Student: A small helical protein offers a nanobody an awkward surface: helices tie up most of their own backbone hydrogen bonds, and any polar group that gets buried must give up its water. How do we find side chains that suit it? The target is an ENTH domain-containing protein from Glycine subgen. Soja.

Target sequence: MASKMEFKIVKAMSHNDDPTNDKYIREILNLMSHSRGYIHACVTAVSKQLGKTRDWIVALKALMFVHRLMNEGPPLFQEEILYATR

Starting nanobody: QVQLVETGGGLVQAGGSLRLSCAASGSTSSILAMGWFRQAPGKEREFVATINSDDGSTYYADSVKGRFTISRDNGKNMVYLQMHSLKPEDTAIYYCAALPRNGRATLAGLGYWGQGTQVTVSS

Here is the predicted structure of the unmutated complex.
């Protein structure tokens, strides 16, 4: 569900150096492996966070996060990202 | 478009110092922050340090605090990473990165990256 994905994205991108951030990333990857709907939700949630944030640390963590998802995530994530940046 | 070129990598003995430079060219006004990442063989790319292009505030990974200093020139087109008290675990390819102000470019994972410069710390 979209709100479940958004919660995990917000937590993964938080300003603090919470050691549980990697756990949220793994949970996000697991959700995306189950359906294309979660992939769409992830891209939407990250875009929303980047559009809202004035905290450059959050923006920096988002860059690291997207890079990791491009490397470890499902192939459809790459397609969704390219579509979303048009 | 922004182009990033790293220089200053090399071989250094443990306890030594090294200074990395990153030159940015192109549409540099579109950059919110610049920083350094590193990747050791077989490991994920990890954050090292960043500096905000507007106010110069800095942020460091815990593993480098007190040993590394990020700085920039007045023109905001050069960013430096001064590394002191180097350890063998600092061995990695160091990448300069620029974080765009445009969230769509960040979303695409297209933050601007240099080609990397090798830092090797021998014991």
């Amino acid at each position: 569900m979209a709100s479940k994905m958004e919660f995990k994205i917000v937590k993964a991108m938080s300003h603090n150096d919470d050691p549980t951030n990697d756990k949220y990333i793994r949970e996000i990857l697991n959700l995306m492996s189950h359906s294309r709907g979660y992939i769409h939700a992830c891209v939407t949630a990250v875009s929303k966070q980047l559009g809202k944030t004035r905290d450059w640390i959050v923006a920096l963590k988002a860059l690291m996060f997207v890079h990791r998802l491009m490397n470890e995530g499902p192939p459809l994530f790459q397609e969704e990202i390219l579509y979303a940046t048009r | 478009q922004v182009q990033l070129v790293e220089t200053g990598g090399g071989l250094v003995q443990a306890g030594g110092s090294l200074r990395l430079s990153c030159a940015a060219s192109g549409s540099t006004s579109s950059i919110l922050a610049m920083g350094w990442f590193r990747q050791a063989p077989g490991k994920e790319r990890e954050f090292v340090a960043t500096i905000n292009s507007d106010d110069g505030s800095t942020y460091y990974a815990d593993s480098v605090k007190g040993r590394f200093t990020i700085s920039r020139d007045n023109g905001k087109n050069m960013v430096y990473l001064q590394m002191h008290s180097l350890k063998p675990e600092d061995t990695a390819i160091y990448y300069c990165a620029a974080l765009p102000r445009n969230g769509r470019a960040t979303l695409a994972g297209l933050g601007y990256w240099g080609q990397g410069t090798q830092v090797t710390v021998s014991s």

Tutor: We compare each mutant with the working design, the best one so far. Every structure, gain, loss and tie here is a computational estimate, not a measurement. All substitutions are in the binder, which is numbered sequentially rather than by an antibody scheme.

Student: The starting design has no reliably predicted placement, so its residues have no known contacts. What happens with Y59R in CDR2 and G109A in CDR3?

Tutor: The mutant ranks about the same, and its placement is just as uncertain. We keep the starting design.

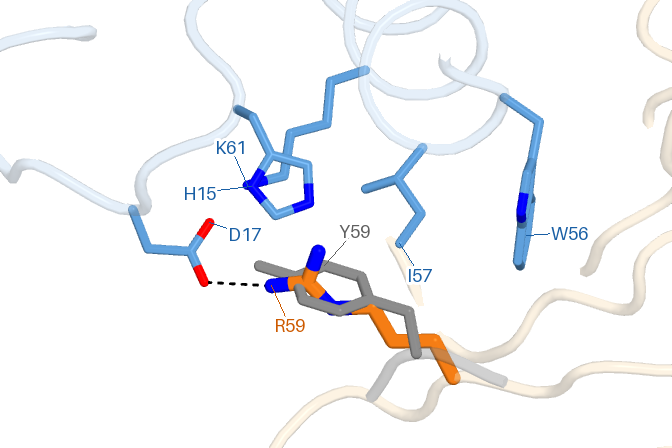
Y59R near target H15, D17, W56 and I57, with the old side chain gray, the new one orange and target residues blue. Each close-up shows one of several predicted models, with close polar atoms joined by dashes; some don't hold up in repeat predictions, and the text doesn't count them.

Student: What about A33R in CDR1 with N52S in CDR2?

Tutor: That pair ranks worse. With neither version settling on the target, there are no contacts to explain why.

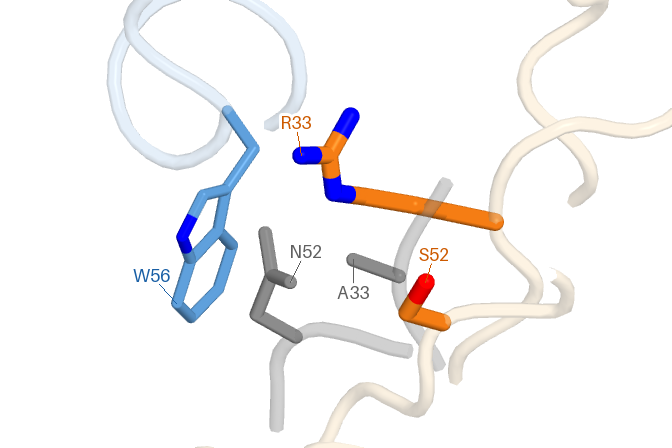
A33R and N52S beside target W56.

Student: And Y59N together with L99M in CDR3?

Tutor: It comes out behind in the prediction, again without a dependable binding arrangement, so both are dropped.

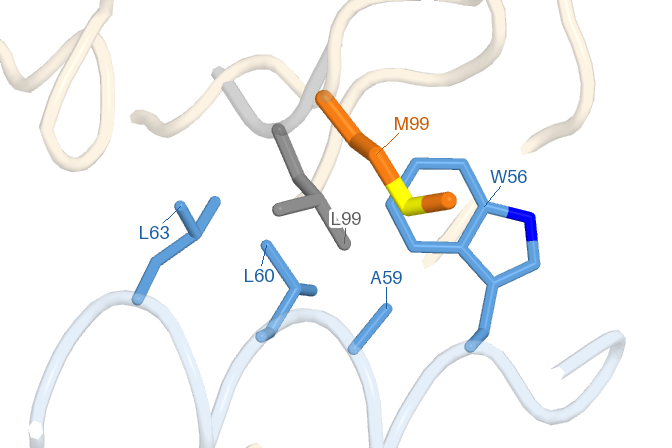
L99M with target W56, A59, L60 and L63.

Student: G103Y puts an aromatic ring where CDR3 has no side chain. How does it fare?

Tutor: It is expected to be a far stronger binder and becomes the working design. The complex now has a defined arrangement, with Y103 lying against target T53 and A59 and hydrogen bonding to the T53 backbone. Tyrosine probably anchors the loop by offering both a broad face and a polar group, and replacing glycine may also stiffen it.

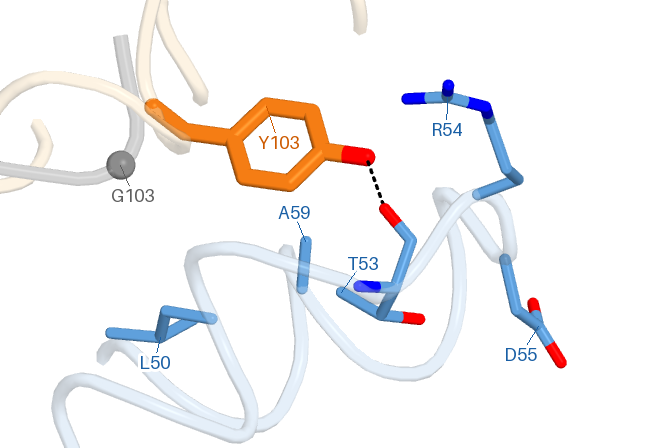
G103Y among target L50, T53, R54, D55 and A59.

Student: Now I51M and L99F. Binder I51, in CDR2, grazes target W56, while L99 rests on target A59, L60 and L63.

Tutor: The calculation strongly disfavors them, and the defined placement is lost. A rigid phenyl ring may not fit where leucine does, though methionine could share the blame.

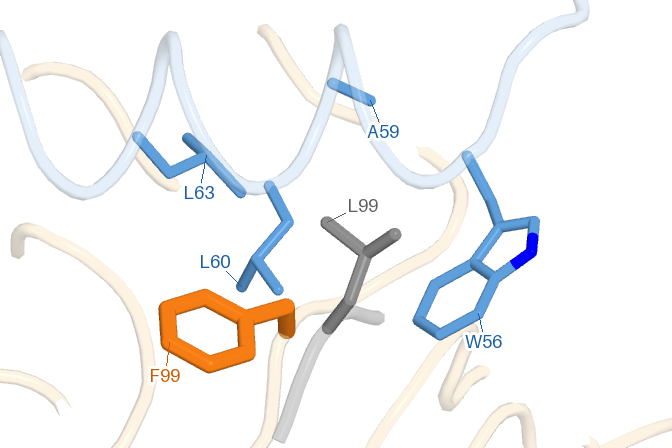
L99F with target W56, A59, L60 and L63.

Student: What of A33K with L99W? Binder A33 sits against target W56, and L99 has those same nonpolar neighbors.

Tutor: This mutant ranks far worse and cannot be placed reliably. Both side chains grow, and one gains a charge, so crowding or a buried lysine is a plausible cause.

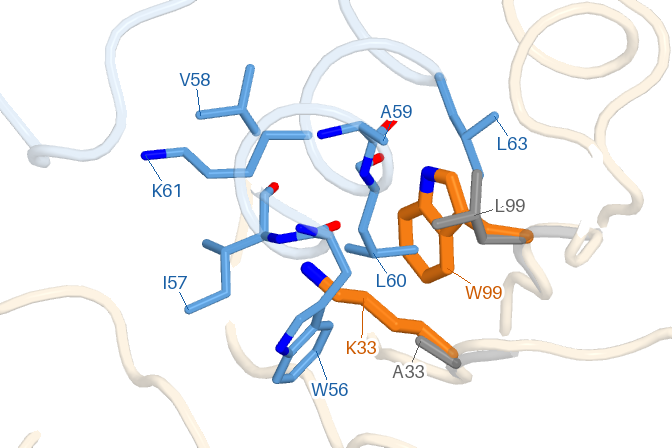
L99W and A33K laid onto the earlier design's pose, near target W56, A59, L60 and L63.

Student: Suppose A33I, at that same contact, is paired with Y59R. Binder Y59 now lies against target H15 and I57.

Tutor: They are predicted to destabilize the complex greatly, leaving no trustworthy arrangement. Isoleucine may crowd target W56, or the tyrosine ring may be missed. The earlier tie involving Y59R says little, since that design had no defined interface to lose.

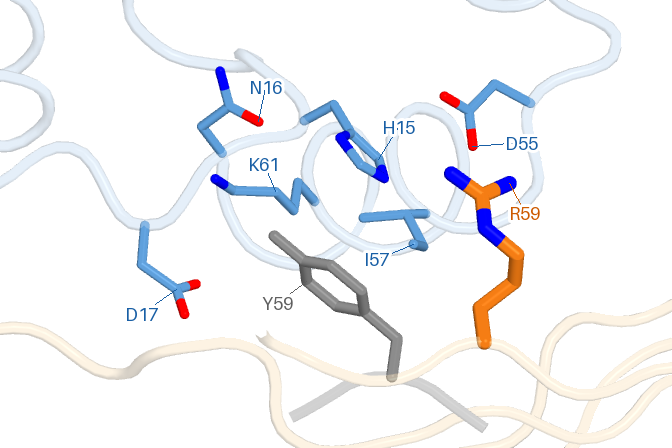
Y59R near target H15, N16, D17 and I57.

Student: In CDR3, T106 brushes target T85 and A108 has no lasting contact. What do T106A and A108V do?

Tutor: The mutant comes out behind in the prediction. A106 makes no persistent contact, and V108 only skims target T85. Trimming position 106 may cost more than the valine returns.

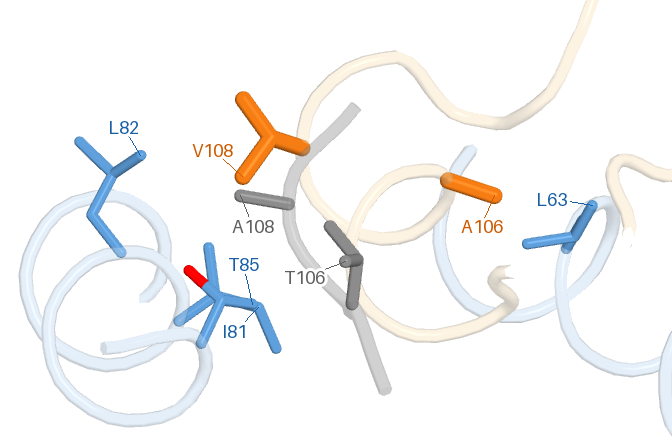
A108V and T106A with target L63, I81, L82 and T85.

Student: Then A33G and Y103W? The alanine meets target W56, and the tyrosine holds target T53 and A59.

Tutor: A weaker binder is expected. G33 hardly reaches target W56, while W103 touches target L50, T53 and A59 but lacks the backbone hydrogen bond. Elsewhere, binder L110 gains target V66, but framework F47 and W113 lose target L60 and L63. The binder seems to shift, and either substitution could be responsible.

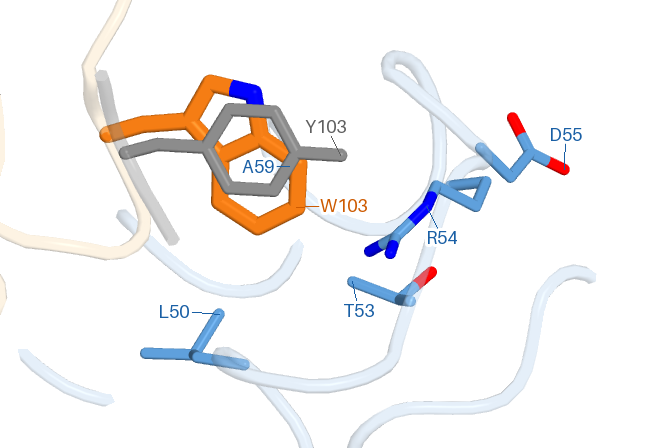
Y103W among target L50, T53, R54, D55 and A59.

Student: How about N52I and Y59T in CDR2? N52 leans on target W56, and Y59 on target H15 and I57.

Tutor: They rank far worse, with no clear placement. Threonine is probably too short to span the tyrosine's partners, and branched isoleucine may fit poorly beside the target's tryptophan.

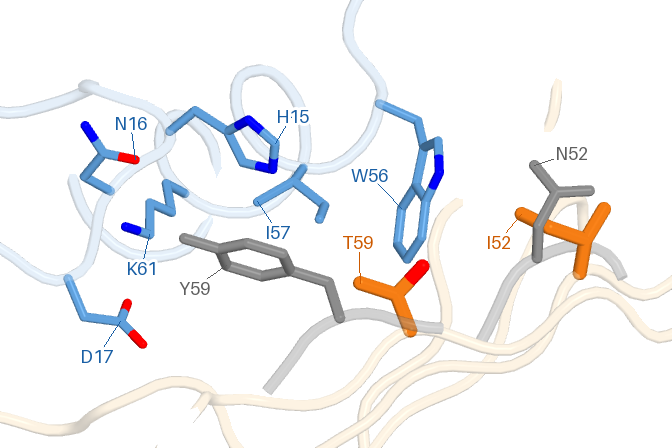
Y59T and N52I with target H15, D17, W56 and I57.

Student: Consider R104N and L107V in CDR3. R104 touches target G51 and hydrogen bonds to its backbone, but is near the like charge of target R54. L107 contacts target V46, S47, I81 and T85.

Tutor: The prediction is essentially level, so the working design stays. N104 still touches target G51 and bonds to the backbone of target L50 and T53, while V107 meets target S47, L50 and I81. Relief of repulsion might offset the shorter reach at 107, or both changes might be neutral.

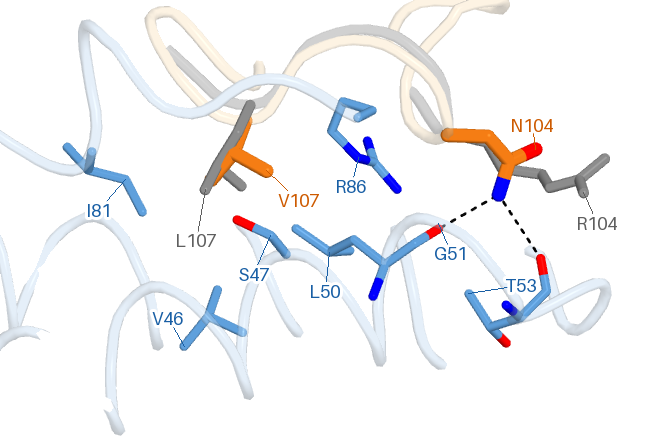
L107V and R104N near target V46, S47, L50, G51, T53 and I81.

Student: What if A108V comes with T106V? We still begin from a threonine that brushes target T85 and an alanine with no regular partner.

Tutor: This combination is favored by the calculation, and both are carried forward. V106 nestles against target L50, A62 and L63, while V108 has no consistent contact. Binder Y103 gains target L50, although Y103 and R104 lose their hydrogen bonds to the target backbone and L99 loses target L63. Since A108V also accompanies T106A, the difference between those mutants points to valine at 106. It has threonine's shape without the hydroxyl, which probably suits this oily patch.

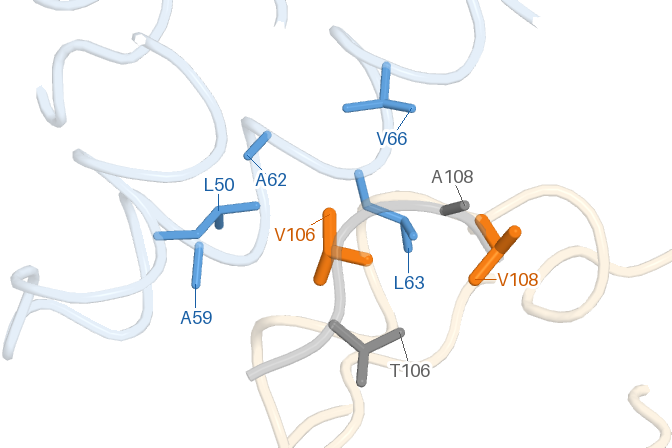
T106V and A108V with target L50, A62 and L63, the old binder laid onto the new pose.

Student: Next, T50I and V106W. Binder T50, in CDR2, contacts target W56 and L60, and V106 occupies that patch.

Tutor: The mutant falls far behind in the prediction, and its position becomes uncertain. Tryptophan is probably too large for a space that suits valine, but T50I may contribute.

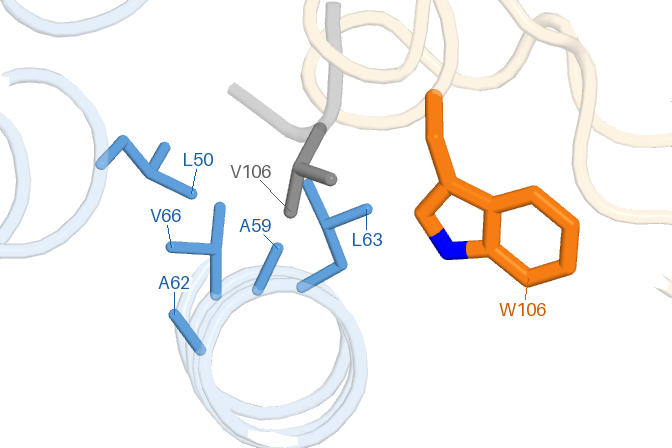
V106W with target L50, A59, A62, L63 and V66.

Student: What about L32K in CDR1 with R104Q? L32 only grazes target W56, and R104 now just brushes target A84.

Tutor: Together they are predicted to stabilize the complex, and both join the working design. K32 remains marginal at target W56, whereas Q104 hydrogen bonds to both the backbone and the side chain of target S47. A neutral amide can donate and accept such bonds, making glutamine the likelier contributor, though it is not tested alone.

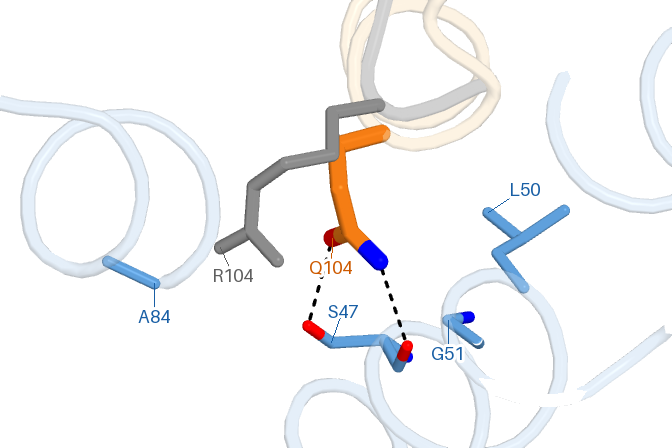
R104Q near target S47, L50, G51 and A84.

Student: And M34Y in CDR1 with S53W in CDR2? Neither old residue keeps in contact with the target.

Tutor: The mutant ranks better, so we keep both. Y34 makes only a glancing contact with target L60, and W53 has no stable partner. The contacts do not explain this gain.

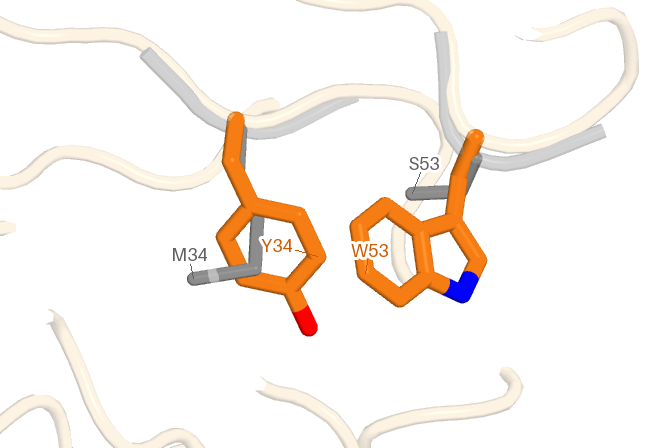
M34Y and S53W, with no target residue close enough to be drawn.

Student: What do N52F and Y112A do? N52 still leans on target W56, and Y112, in CDR3, lightly touches target L63.

Tutor: The mutant is expected to be a much weaker binder, with no dependable placement. Phenylalanine may crowd the target's tryptophan, or losing Y112 may remove support for CDR3.

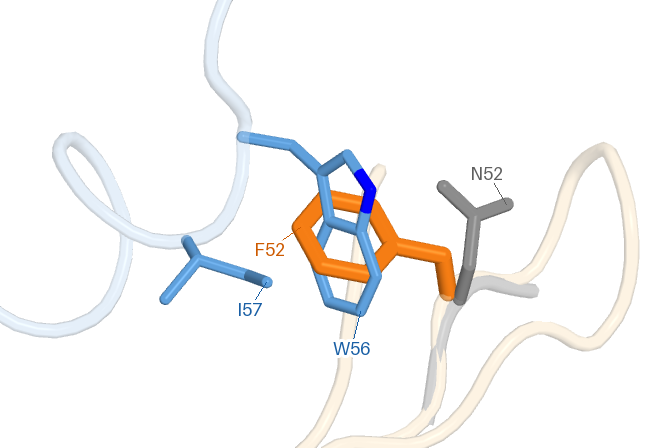
N52F laid onto the earlier design's pose, beside target W56 and I57.

Student: And I51P with Y59P? I51 skims target W56, while Y59 contacts target H15 and I57 and hydrogen bonds to the H15 backbone.

Tutor: They are heavily disfavored by the calculation. P51 still skims target W56, but P59 retains only target I57. Binder L99 also loses target W56, and V106 loses target A62. Proline lacks both tyrosine's reach and a backbone NH, so the pair may distort the strands around CDR2.

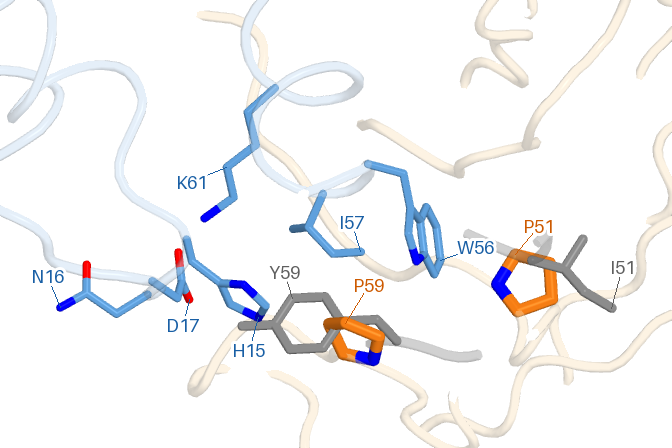
Y59P and I51P near target H15, D17, W56 and I57.

Student: Which design is best overall?

Tutor: The one carrying L32K, M34Y, S53W, G103Y, R104Q, T106V and A108V. It ranks far better than the start and has a confidently predicted interface.

Final sequence: QVQLVETGGGLVQAGGSLRLSCAASGSTSSIKAYGWFRQAPGKEREFVATINWDDGSTYYADSVKGRFTISRDNGKNMVYLQMHSLKPEDTAIYYCAALPRNYQAVLVGLGYWGQGTQVTVSS

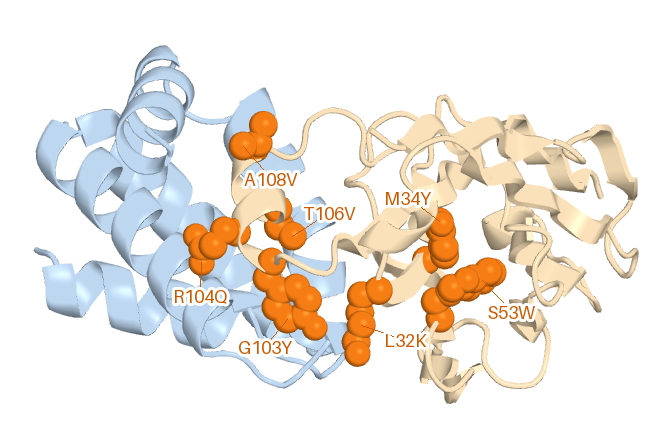
The whole final complex, with the target pale blue, the binder pale orange and side chains that differ from the start as orange spheres.

Student: So what does this target want from a binder?

Tutor: The predictions favor close coverage of its nonpolar helical face, with polar bonds at the edges. In CDR3, that means tyrosine at 103 against target L50, T53, W56 and A59, and moderate aliphatic side chains: L99 on target W56, A59 and L60, V106 on target L50, A62 and L63, and L107 reaching target V46 and I81. Neutral Q104 bonds to target S47.

Compact binder residues A33, T50 and N52 surround target W56, while Y59 reaches target H15 and I57. The framework contributes too: F37, F47 and W113 cover the target stretch from L60 to H67, and E44 forms a salt bridge with target R68.

The predictions argue against aromatic bulk at binder 99 or 106, resizing 33 or 52, replacing Y59, and prolines in CDR2. Those warnings come from paired substitutions, so the blame at any single position remains an inference.